# Reading an antibody interface on the small subunit of exodeoxyribonuclease 7

The starting design is an antibody Fv that sits against the helices and N-terminal loop of its target, the small subunit of bacterial exodeoxyribonuclease 7. All structures and binding effects here come from computation, with no experiment behind them.

Target sequence: MPAKKLTFEKAVSRLEEIAEKLESGELPLEESLKIFKEGIELSRWCSQVLNQTESDIKKLVKLEGKKFKLEALDLEAEDEA

Starting design: VH: QVQLVQSGAEVKKPGSSVKVSCKASGGSLSDYTVSWVRQAPGQGLEWMGWITPKYEWVNYAQKFQGRVIITADESSNTAYMELNSLKSEDTAVYYCAKATPNFYFGVTDDGEEVEEIWGQGTMVTVSS VL: DIVLTQTPLSLPVSLGDQASISCRSSQSLLDNNGINFLHWYLQKPGQSPKLLIYKASNRASGVPDRFSGSGSGTDFTLKISRVEAEDLGVYFCSQTFNPNSITFGAGTKLELK

Structure prediction before any mutation:
């Protein structure tokens, strides 16, 4: 299987695997440098995914804020009635 | 300087598949991320996906998910894009582009030089 | 998807003119590290696109200093201080803020009057 679709879950799982392998101290230097570089690139990719997710959440919070504002107006009108 | 040379033009029938190659010379693809981008005649650019040949990660634009397969062979220094179930609206020039990871992925030092180079393009015509 | 809107779509100029092209994004392209993931390309007739400006304001290698990029967040501008014949073609903006959904503007054709 040459290439796998990168997902956030797979990236985090691979980052955890890389951390364990590096912490073990059992890899040759050259292999350690290779997976460390992969880890940096995966971390950068994850960071951008989180930035986009944050942007999507801000859009949803803004929409829910509009709904909450309208609901608060309805509740205020009912209280005065 | 790394050059990207793509396979030649193809004429295909609807429902068939095409596999475009993108061979690097003068350097290794393993240090780069390779994207595939297409351009219909007289139209703009449409990103299809990318691959990291060294680490063998790939991702696809949602529009092409399930129809496109992007691969790389480090021994031949070649990336490939296969598009299945071709339709007439898939008629386009298909480009590969390689870039240093700091072009695509966000946290980079400000002084690191960005490199991006495009292949010459491959015309794929889908006609009945 | 992040929509990039370029204006104008066609920009007639005389050689030596200053030219300005706008790109507006449907969402901010500024990340938490202060990086704008907006890039500019030139596609000359019969050629593949070539990177001019990356991350809003950085000139790619070999790009003349008459090209400059500016802007942040949702509004970006490419300027050419003195248009030369080799600058003619179609200019695209592109975003990589979402690395899983890279998108391009529709293009601005820089052409002679």
């Amino acid at each position: 299987m040459p290439a796998k679709k990168l997902t956030f879950e797979k990236a985090v799982s691979r980052l955890e695997e890389i951390a364990e392998k590096l912490e073990s101290g059992e890899l040759p230097l050259e292999e350690s440098l290779k997976i460390f570089k992969e880890g940096i690139e995966l971390s950068r990719w994850c960071s951008q995914v989180l930035n986009q997710t944050e942007s999507d959440i801000k859009k949803l919070v803004k929409l829910e804020g509009k709904k909450f504002k309208l609901e608060a107006l309805d509740l205020e009108a009912e209280d005065e009635a | 300087q790394v050059q990207l040379v793509q396979s030649g033009a193809e004429v295909k029938k609807p429902g068939s598949s095409v596999k475009v190659s993108c061979k690097a010379s003068g350097g290794s693809l393993s240090d780069y991320t390779v994207s595939w981008v297409r351009q219909a005649p007289g139209q703009g650019l449409e990103w299809m996906g990318w691959i990291t040949p060294k680490y063998e990660w790939v991702n696809y634009a949602q529009k092409f998910q399930g129809r496109v397969i992007i691969t790389a062979d480090e021994s031949s220094n070649t990336a490939y894009m296969e598009l299945n179930s071709l339709k007439s609206e898939d008629t386009a020039v298909y480009y590969c582009a390689k870039a240093t990871p700091n072009f695509y992925f966000g946290v980079t030092d400000d002084g690191e030089e960005v490199e991006e180079i495009w292949g010459q393009g491959t015309m794929v015509t889908v006609s009945s | 998807d992040i929509v990039l809107t370029q204006t104008p779509l066609s920009l007639p100029v005389s050689l030596g003119d200053q030219a300005s092209i706008s790109c507006r994004s449907s969402q901010s392209l500024l990340d938490n590290n202060g990086i704008n993931f907006l890039h500019w390309y030139l596609q000359k007739p019969g050629q593949s696109p070539k990177l001019l400006i990356y991350k809003a304001s950085n000139r790619a290698s070999g790009v003349p200093d008459r090209f400059s990029g500016s802007g942040s967040g949702t509004d970006f501008t490419l300027k050419i201080s003195r248009v030369e014949a080799e600058d003619l073609g179609v200019y695209f903006c592109s975003q990589t803020f979402n690395p899983n959904s890279i998108t391009f503007g529709a293009g601005t054709k820089l052409e002679l009057k």

Heavy and light chain residues carry the prefixes H: and L:, and target residues carry none. Numbering runs sequentially along each chain, not by an antibody scheme.

CDR-H2 pairs its backbone with Lys4 and Leu6 in the target's loop and also reaches the helical stretch from Lys34 to Leu42. CDR-H3 lies against Glu41, Arg44, Trp45 and Gln48, while the light chain covers Trp45 through Lys59. Each candidate makes swaps in the baseline, the best design so far, and is compared with it.

## 1. H:Glu56→Lys and H:Asp109→Glu

H:Glu56 rests on Ala3 and shares a backbone hydrogen bond with Lys4. H:Asp109, in CDR-H3, has no lasting contact. Do these swaps improve recognition of the target?

Prediction: Yes, recognition improves, and this becomes the baseline. H:Lys56 keeps the same contacts, H:Glu109 brushes Arg44, and H:Tyr55 gains a hydrogen bond to the Lys34 backbone. The longer acid may bring its charge nearer Arg44, though neither swap can be credited alone.

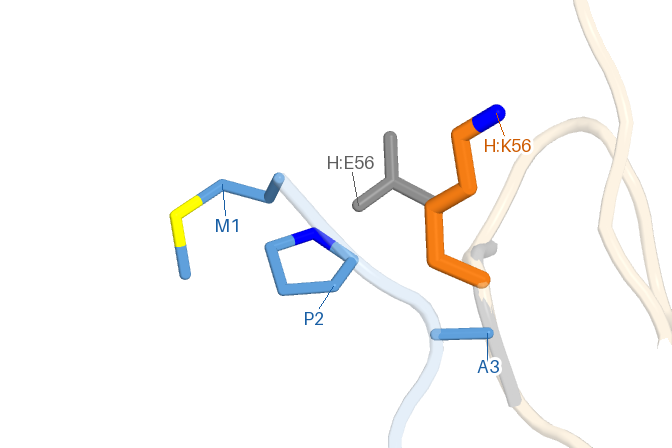
H:Glu56→Lys beside Met1, Pro2 and Ala3, with the old side chain gray, the new one orange and target residues blue. Only one of the repeated predictions is pictured each time, with dashes for its possible hydrogen bonds; the description keeps to bonds found in a majority of the models.

## 2. H:Thr108→Ser and L:Asp31→Asn

H:Thr108 makes no stable contact, and L:Asp31, in CDR-L1, grazes Asn51. Would this pair tighten or loosen the grip?

Prediction: Tighten it, so both swaps carry forward. L:Asn31 hydrogen-bonds to Gln48, and L:Asn32 settles against Asn51, although H:Gly106 loses its backbone bond to Gln48. H:Ser108 stays clear. An amide can both donate and accept hydrogen bonds, which may suit this amide-rich patch.

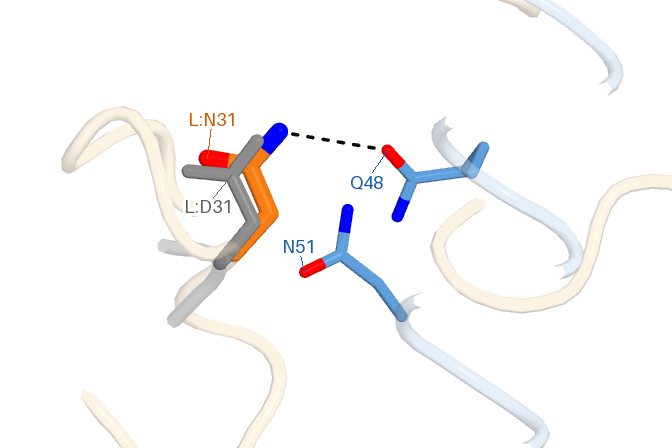
L:Asp31→Asn near Gln48 and Asn51.

## 3. H:Asn59→Leu and H:Phe105→Lys

H:Asn59 lightly touches Lys5, Leu6 and Trp45, while H:Phe105 lies against Arg44 and Trp45. Before this pair goes on an order sheet, does it hurt binding?

Prediction: Yes, binding suffers badly, and no reliable pose emerges. Trading an aromatic ring for a positive charge beside Arg44 is a plausible cause, but the leucine could also contribute.

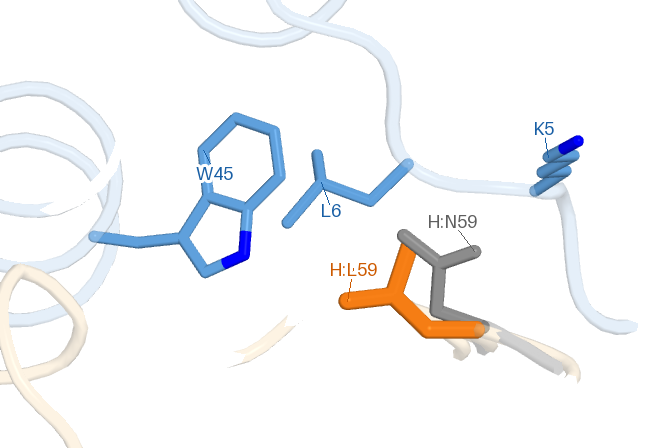
H:Asn59→Leu overlaid on the baseline pose, with Lys5, Leu6 and Trp45.

## 4. H:Gly106→Ala and L:Asn32→Val

H:Gly106 just reaches Arg44. L:Asn32 sits against Asn51 and hydrogen-bonds to it and Glu54. Might this variant bind more poorly?

Prediction: Yes, much poorer binding is expected, and its placement is uncertain. Valine's side chain cannot hydrogen-bond, and alanine may restrict a bend that glycine allows in CDR-H3.

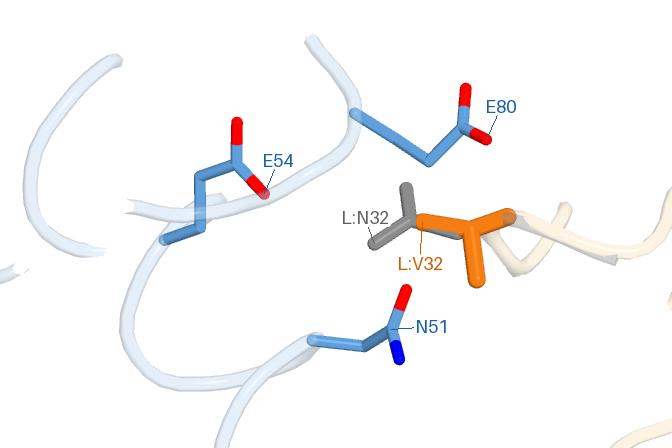
L:Asn32→Val with Asn51, Glu54 and Glu80.

## 5. H:Trp50→Phe and H:Tyr55→Asp

H:Trp50 contacts Leu6 and Trp45. H:Tyr55 lies along Lys34, Glu38 and Glu41, hydrogen-bonding to the backbone of the first two. What are these swaps likely to do to binding?

Prediction: Likely diminish it sharply, with no dependable docking. Both side chains shrink, and aspartate probably sits poorly near the target's glutamates.

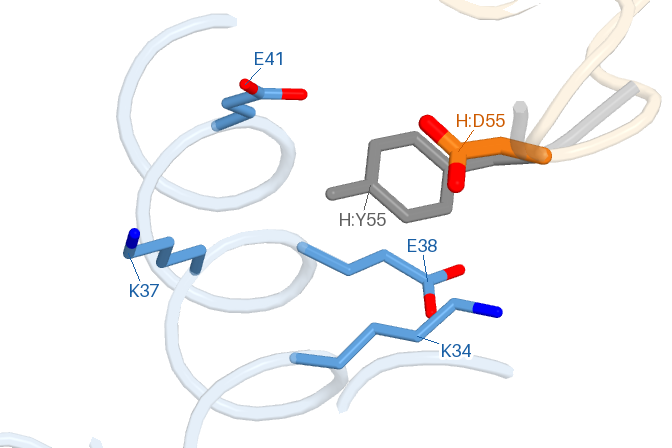
H:Tyr55→Asp among Lys34, Lys37, Glu38 and Glu41.

## 6. H:Tyr55→His and L:Phe37→Trp

H:Tyr55 spans Lys34, Glu38 and Glu41, and L:Phe37 leans on Gln48. Do these different rings improve recognition?

Prediction: No, recognition worsens. H:His55 touches Glu38 and hydrogen-bonds to Glu41, but loses Lys34 and tyrosine's bonds to the helix backbone. L:Trp37 still meets Gln48, while L:Asn32 loses its backbone bond to Asn51. Histidine's shorter reach may explain part of the decline.

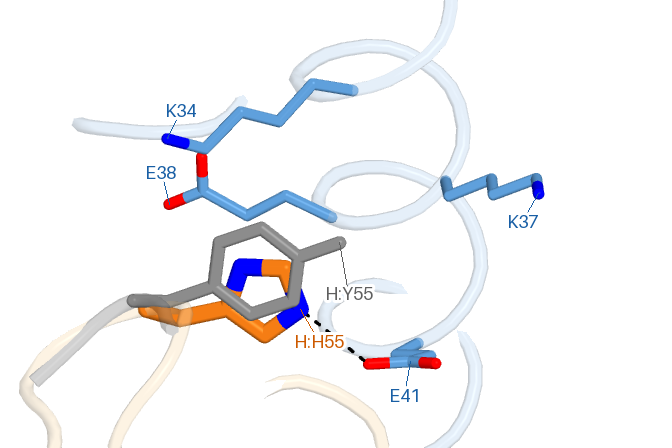
H:Tyr55→His among Lys34, Lys37, Glu38 and Glu41.

## 7. H:Tyr55→Leu and L:Thr96→Asn

H:Tyr55 holds the helix through its ring and hydrogen bonds, whereas L:Thr96, in CDR-L3, only skims Gln48. Would these swaps tighten or loosen the grip?

Prediction: Loosen it greatly, leaving no convincing pose. Leucine is hydrophobic but lacks tyrosine's flat ring and hydroxyl, which may matter here. The light-chain swap's share is unknown.

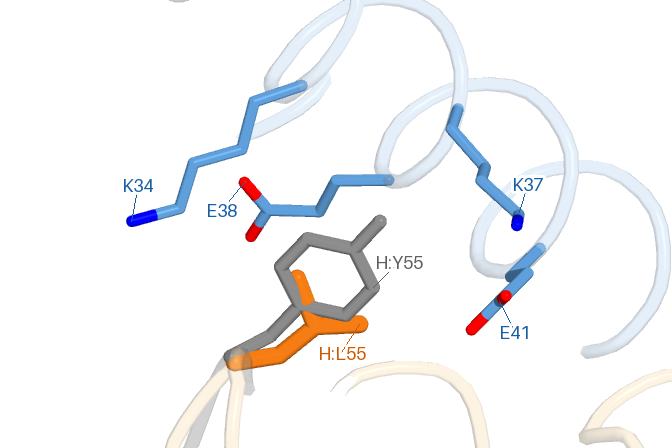
H:Tyr55→Leu overlaid on the baseline pose, with Lys34, Lys37, Glu38 and Glu41.

## 8. L:Asn31→Asp and L:Pro99→Leu

L:Asn31 hydrogen-bonds to Gln48, and L:Pro99 nestles against Trp45 and Gln48. Before ordering, should we expect this pair to hurt binding?

Prediction: Yes, binding suffers severely, and the pose is unresolved. Earlier designs dock with aspartate at L:31, so suspicion falls more on losing proline, whose compact ring may both fit Trp45 and shape CDR-L3.

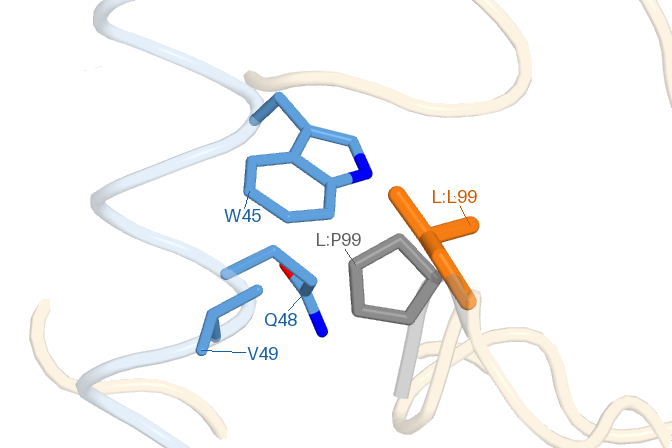
L:Pro99→Leu beside Trp45, Gln48 and Val49.

## 9. H:Lys54→Ile and H:Thr100→Gly

H:Lys54 rests against Lys34, and H:Thr100, in CDR-H3, has no persistent contact. Might this variant bind more poorly?

Prediction: No, it should bind better, and it becomes the baseline. H:Ile54 keeps the Lys34 contact without adding positive charge near Lys34 and Lys37. H:Gly100 makes no steady contact, but H:Phe103 now meets Glu41 and Leu42, and H:Trp57 reaches Lys5. In exchange, H:Trp50 leaves Trp45, and H:Tyr55 gives up Glu41 and its bond to Lys34. Reduced repulsion, a resettled CDR-H3, or both could explain the gain.

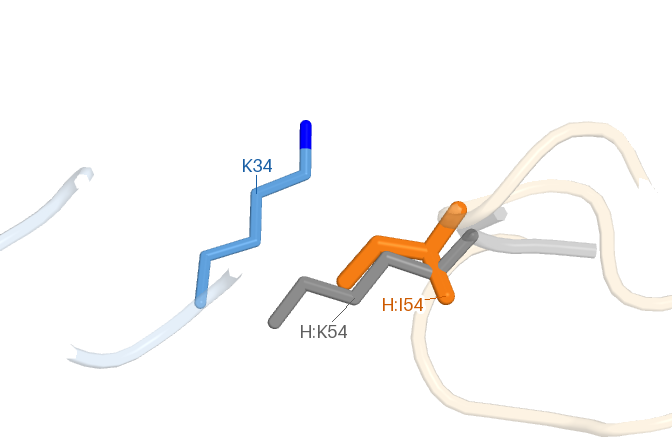
H:Lys54→Ile against Lys34.

## 10. H:Tyr55→Ile and L:Phe97→Ile

H:Tyr55 now rests on Lys34 and Glu38. L:Phe97 covers Asn51 and Gln52, with its backbone bonded to Gln48. What is this pair likely to do to binding?

Prediction: Likely diminish it greatly, with no trustworthy pose. Branched side chains may be poor substitutes for flat rings lying along a helix, though the two losses cannot be separated.

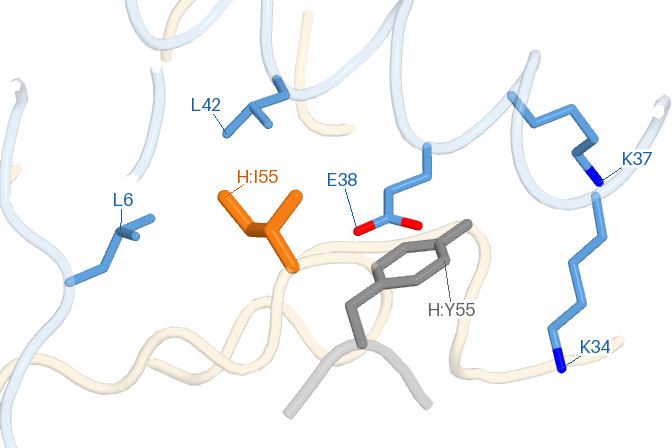
H:Tyr55→Ile with Leu6, Lys34, Lys37, Glu38 and Leu42.

## 11. H:Tyr55→Arg and L:Pro99→Lys

H:Tyr55 contacts Lys34 and Glu38, while L:Pro99 fits against Trp45, Gln48 and Val49. Do two positive charges improve recognition?

Prediction: No, recognition is far worse, and no pose can be assigned with confidence. Arginine could pair with Glu38 but would also neighbor Lys34 and Lys37. Lysine puts a flexible, charged chain at a largely hydrophobic spot. Either could be costly.

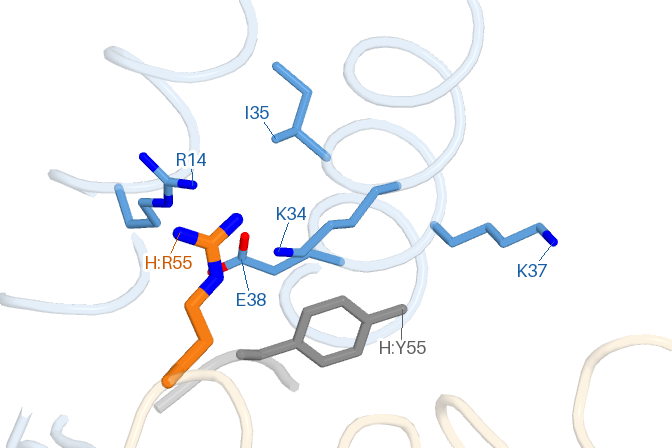
H:Tyr55→Arg overlaid on the baseline pose, with Arg14, Lys34, Ile35, Lys37 and Glu38.

## 12. H:Tyr104→His and L:Asn98→Arg

H:Tyr104 lies against Arg44 and Gln48 and hydrogen-bonds to the Arg44 backbone. L:Asn98 touches Gln52. Would these swaps tighten or loosen the grip?

Prediction: Loosen it considerably. L:Arg98 keeps Gln52 and forms a salt bridge with Asp56, and CDR-H2 gains contacts with the target's loop. However, H:His104 loses steady contact, L:Gln27 loses its bond to Gln52, and L:Phe97 leaves Asn51. These losses apparently outweigh the gains.

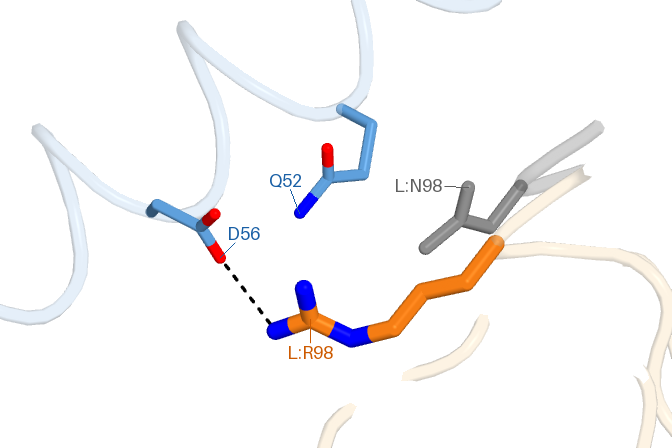
L:Asn98→Arg with Gln52 and Asp56.

## 13. H:Asn102→Leu and L:Asn98→Arg

H:Asn102 grazes Glu41, and L:Asn98 rests on Gln52. Before this version is ordered, does it hurt binding?

Prediction: Yes, binding suffers heavily. H:Leu102 presses against Glu41, and L:Arg98 again pairs with Asp56, this time close to the like charge of Lys59. L:Gln27 loses its bonds to Gln52 and Lys59, and L:Asn31 its bond to Gln48. Both arginine candidates disturb L:Gln27, suggesting that the salt bridge comes at the expense of nearby hydrogen bonds.

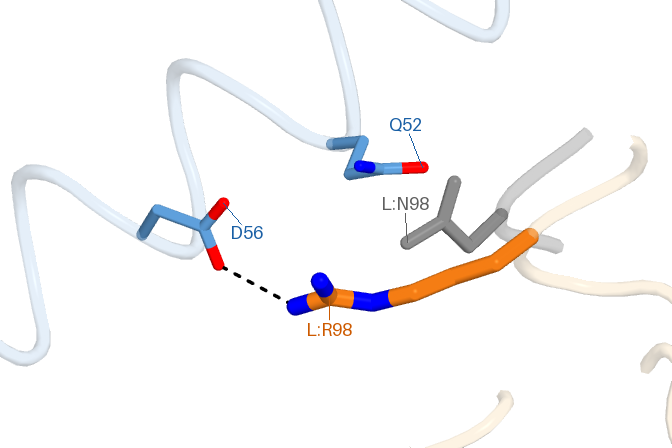
L:Asn98→Arg beside Gln52 and Asp56.

## 14. H:Ser108→Ala and L:Gln27→Met

H:Ser108 now brushes Arg44, and L:Gln27 hydrogen-bonds to Gln52 and Lys59. Might this variant bind more poorly?

Prediction: Yes, far poorer binding is expected, without a settled pose. Methionine is similar in size to glutamine but lacks its amide, making this the likelier cause, although serine's hydroxyl is lost too.

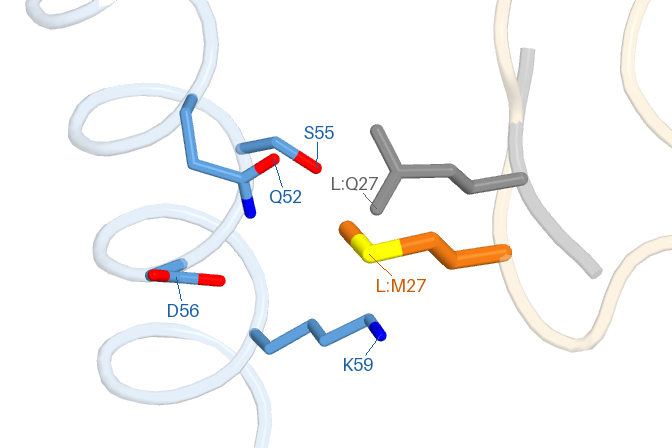
L:Gln27→Met with Gln52, Ser55, Asp56 and Lys59.

## 15. H:Ser108→Thr and L:Phe97→Gly

H:Ser108 has only a glancing contact with Arg44, while L:Phe97 covers Asn51 and Gln52 and bonds to Gln48. What are these swaps likely to do to binding?

Prediction: Likely diminish it greatly. H:Thr108 makes no lasting contact, L:Gly97 only skims Gln48 and Gln52, and L:Asn31 loses its bond to Gln48. Threonine simply restores a starting residue, so the missing ring is the stronger suspect.

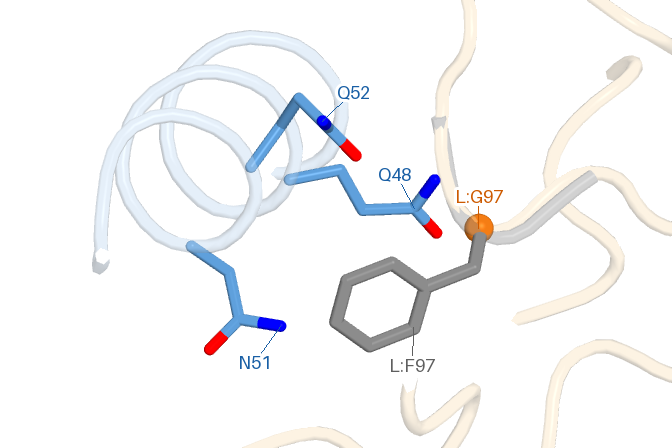
L:Phe97→Gly with Gln48, Asn51 and Gln52.

## 16. H:Trp57→Phe and H:Asn102→Lys

H:Trp57 contacts Lys4, Lys5, Leu6, Lys10 and Arg14, and hydrogen-bonds to Glu38. H:Asn102 just reaches Glu41. Does this pair improve recognition?

Prediction: No, recognition worsens greatly. H:Phe57 retains only Leu6, and H:Lys102 merely grazes Glu41. Phenylalanine lacks the indole's breadth and its NH donor, probably both useful where the target's loop meets its helices.

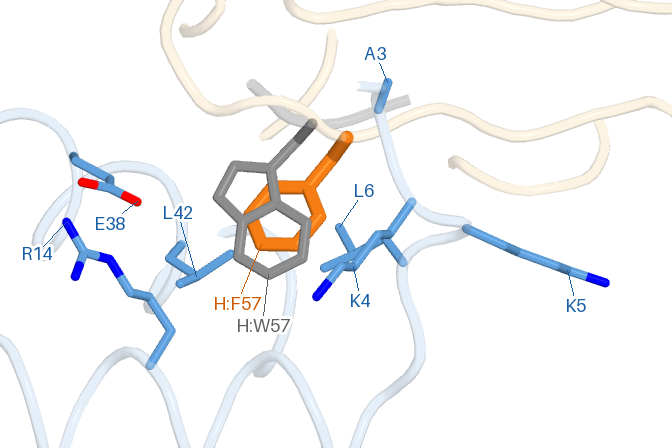
H:Trp57→Phe with Ala3, Lys4, Lys5, Leu6, Arg14, Glu38 and Leu42.

## 17. H:Lys56→Gly and L:Phe97→Val

H:Lys56 pairs backbones with Lys4. L:Phe97 lies over Asn51 and Gln52, its backbone bonded to Gln48. Would these smaller residues tighten or loosen the grip?

Prediction: Loosen it. Both backbone bonds survive, but L:Val97 no longer covers Asn51 or Gln52, and L:Gln27 lets go of Lys59. The lost ring again seems relevant, though glycine may also make CDR-H2 more flexible.

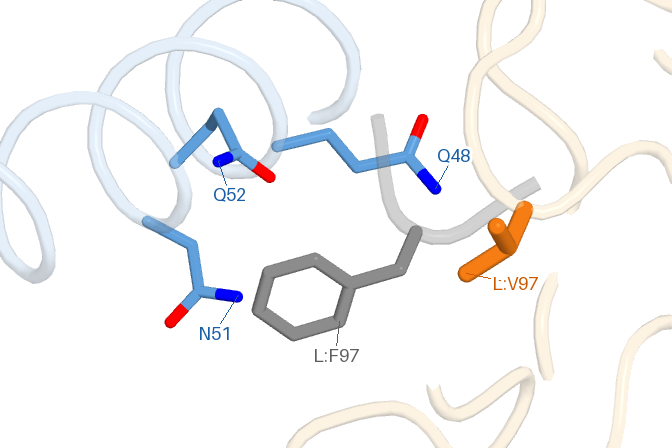
L:Phe97→Val with Gln48, Asn51 and Gln52.

## 18. H:Tyr55→Ile and H:Phe103→Leu

H:Tyr55 rests on Lys34 and Glu38, and H:Phe103 sits among Leu6, Glu41, Leu42 and Trp45. Before placing an order, should we expect these swaps to hurt binding?

Prediction: Yes, binding suffers badly, and no credible pose remains. Leucine may underfill the hydrophobic patch, but isoleucine at H:55 also accompanies a lost pose in candidate 10, so its partner's role is unclear.

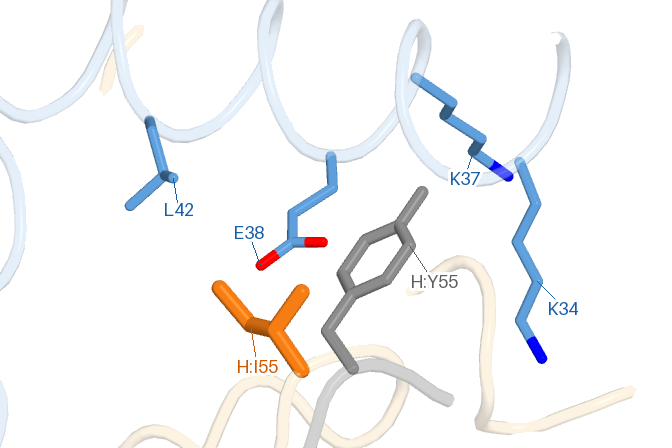
H:Tyr55→Ile with Lys34, Lys37, Glu38 and Leu42.

## What this target wants from a binder

The best design is candidate 9, which has a confidently modelled interface and is predicted to bind far better than the start. It carries H:Lys54→Ile, H:Glu56→Lys, H:Thr100→Gly, H:Thr108→Ser, H:Asp109→Glu and L:Asp31→Asn.

Final design: VH: QVQLVQSGAEVKKPGSSVKVSCKASGGSLSDYTVSWVRQAPGQGLEWMGWITPIYKWVNYAQKFQGRVIITADESSNTAYMELNSLKSEDTAVYYCAKAGPNFYFGVSEDGEEVEEIWGQGTMVTVSS VL: DIVLTQTPLSLPVSLGDQASISCRSSQSLLNNNGINFLHWYLQKPGQSPKLLIYKASNRASGVPDRFSGSGSGTDFTLKISRVEAEDLGVYFCSQTFNPNSITFGAGTKLELK

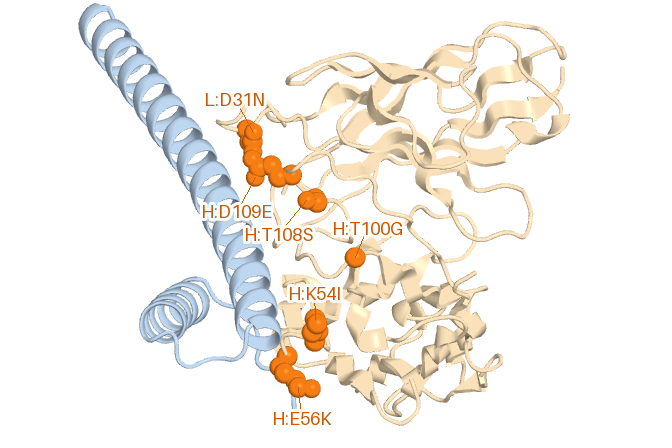
The whole final complex, with the target pale blue, the binder pale orange and side chains that differ from the start as orange spheres.

Because the swaps come in pairs, each position's preference is an inference. In the heavy chain, the predictions favor backbone pairing from H:56 and H:58 to the target's loop, tryptophan at H:57, and tyrosine at H:55 beside an uncharged H:54. They also favor phenylalanine at H:103 against Leu6, Leu42 and Trp45, and tyrosine at H:104 along Arg44. In the final model, H:Asp110 forms a salt bridge with that arginine.

In the light chain, they favor amides at L:27, L:31 and L:32 to hydrogen-bond with Gln48, Asn51, Gln52 and Lys59, phenylalanine at L:97, and proline at L:99 against Trp45 and Val49.

They disfavor shrinking the contacting aromatic rings, replacing hydrogen-bonding amides with hydrophobic groups, and placing arginine at L:98, where a salt bridge to Asp56 comes with the loss of neighboring bonds.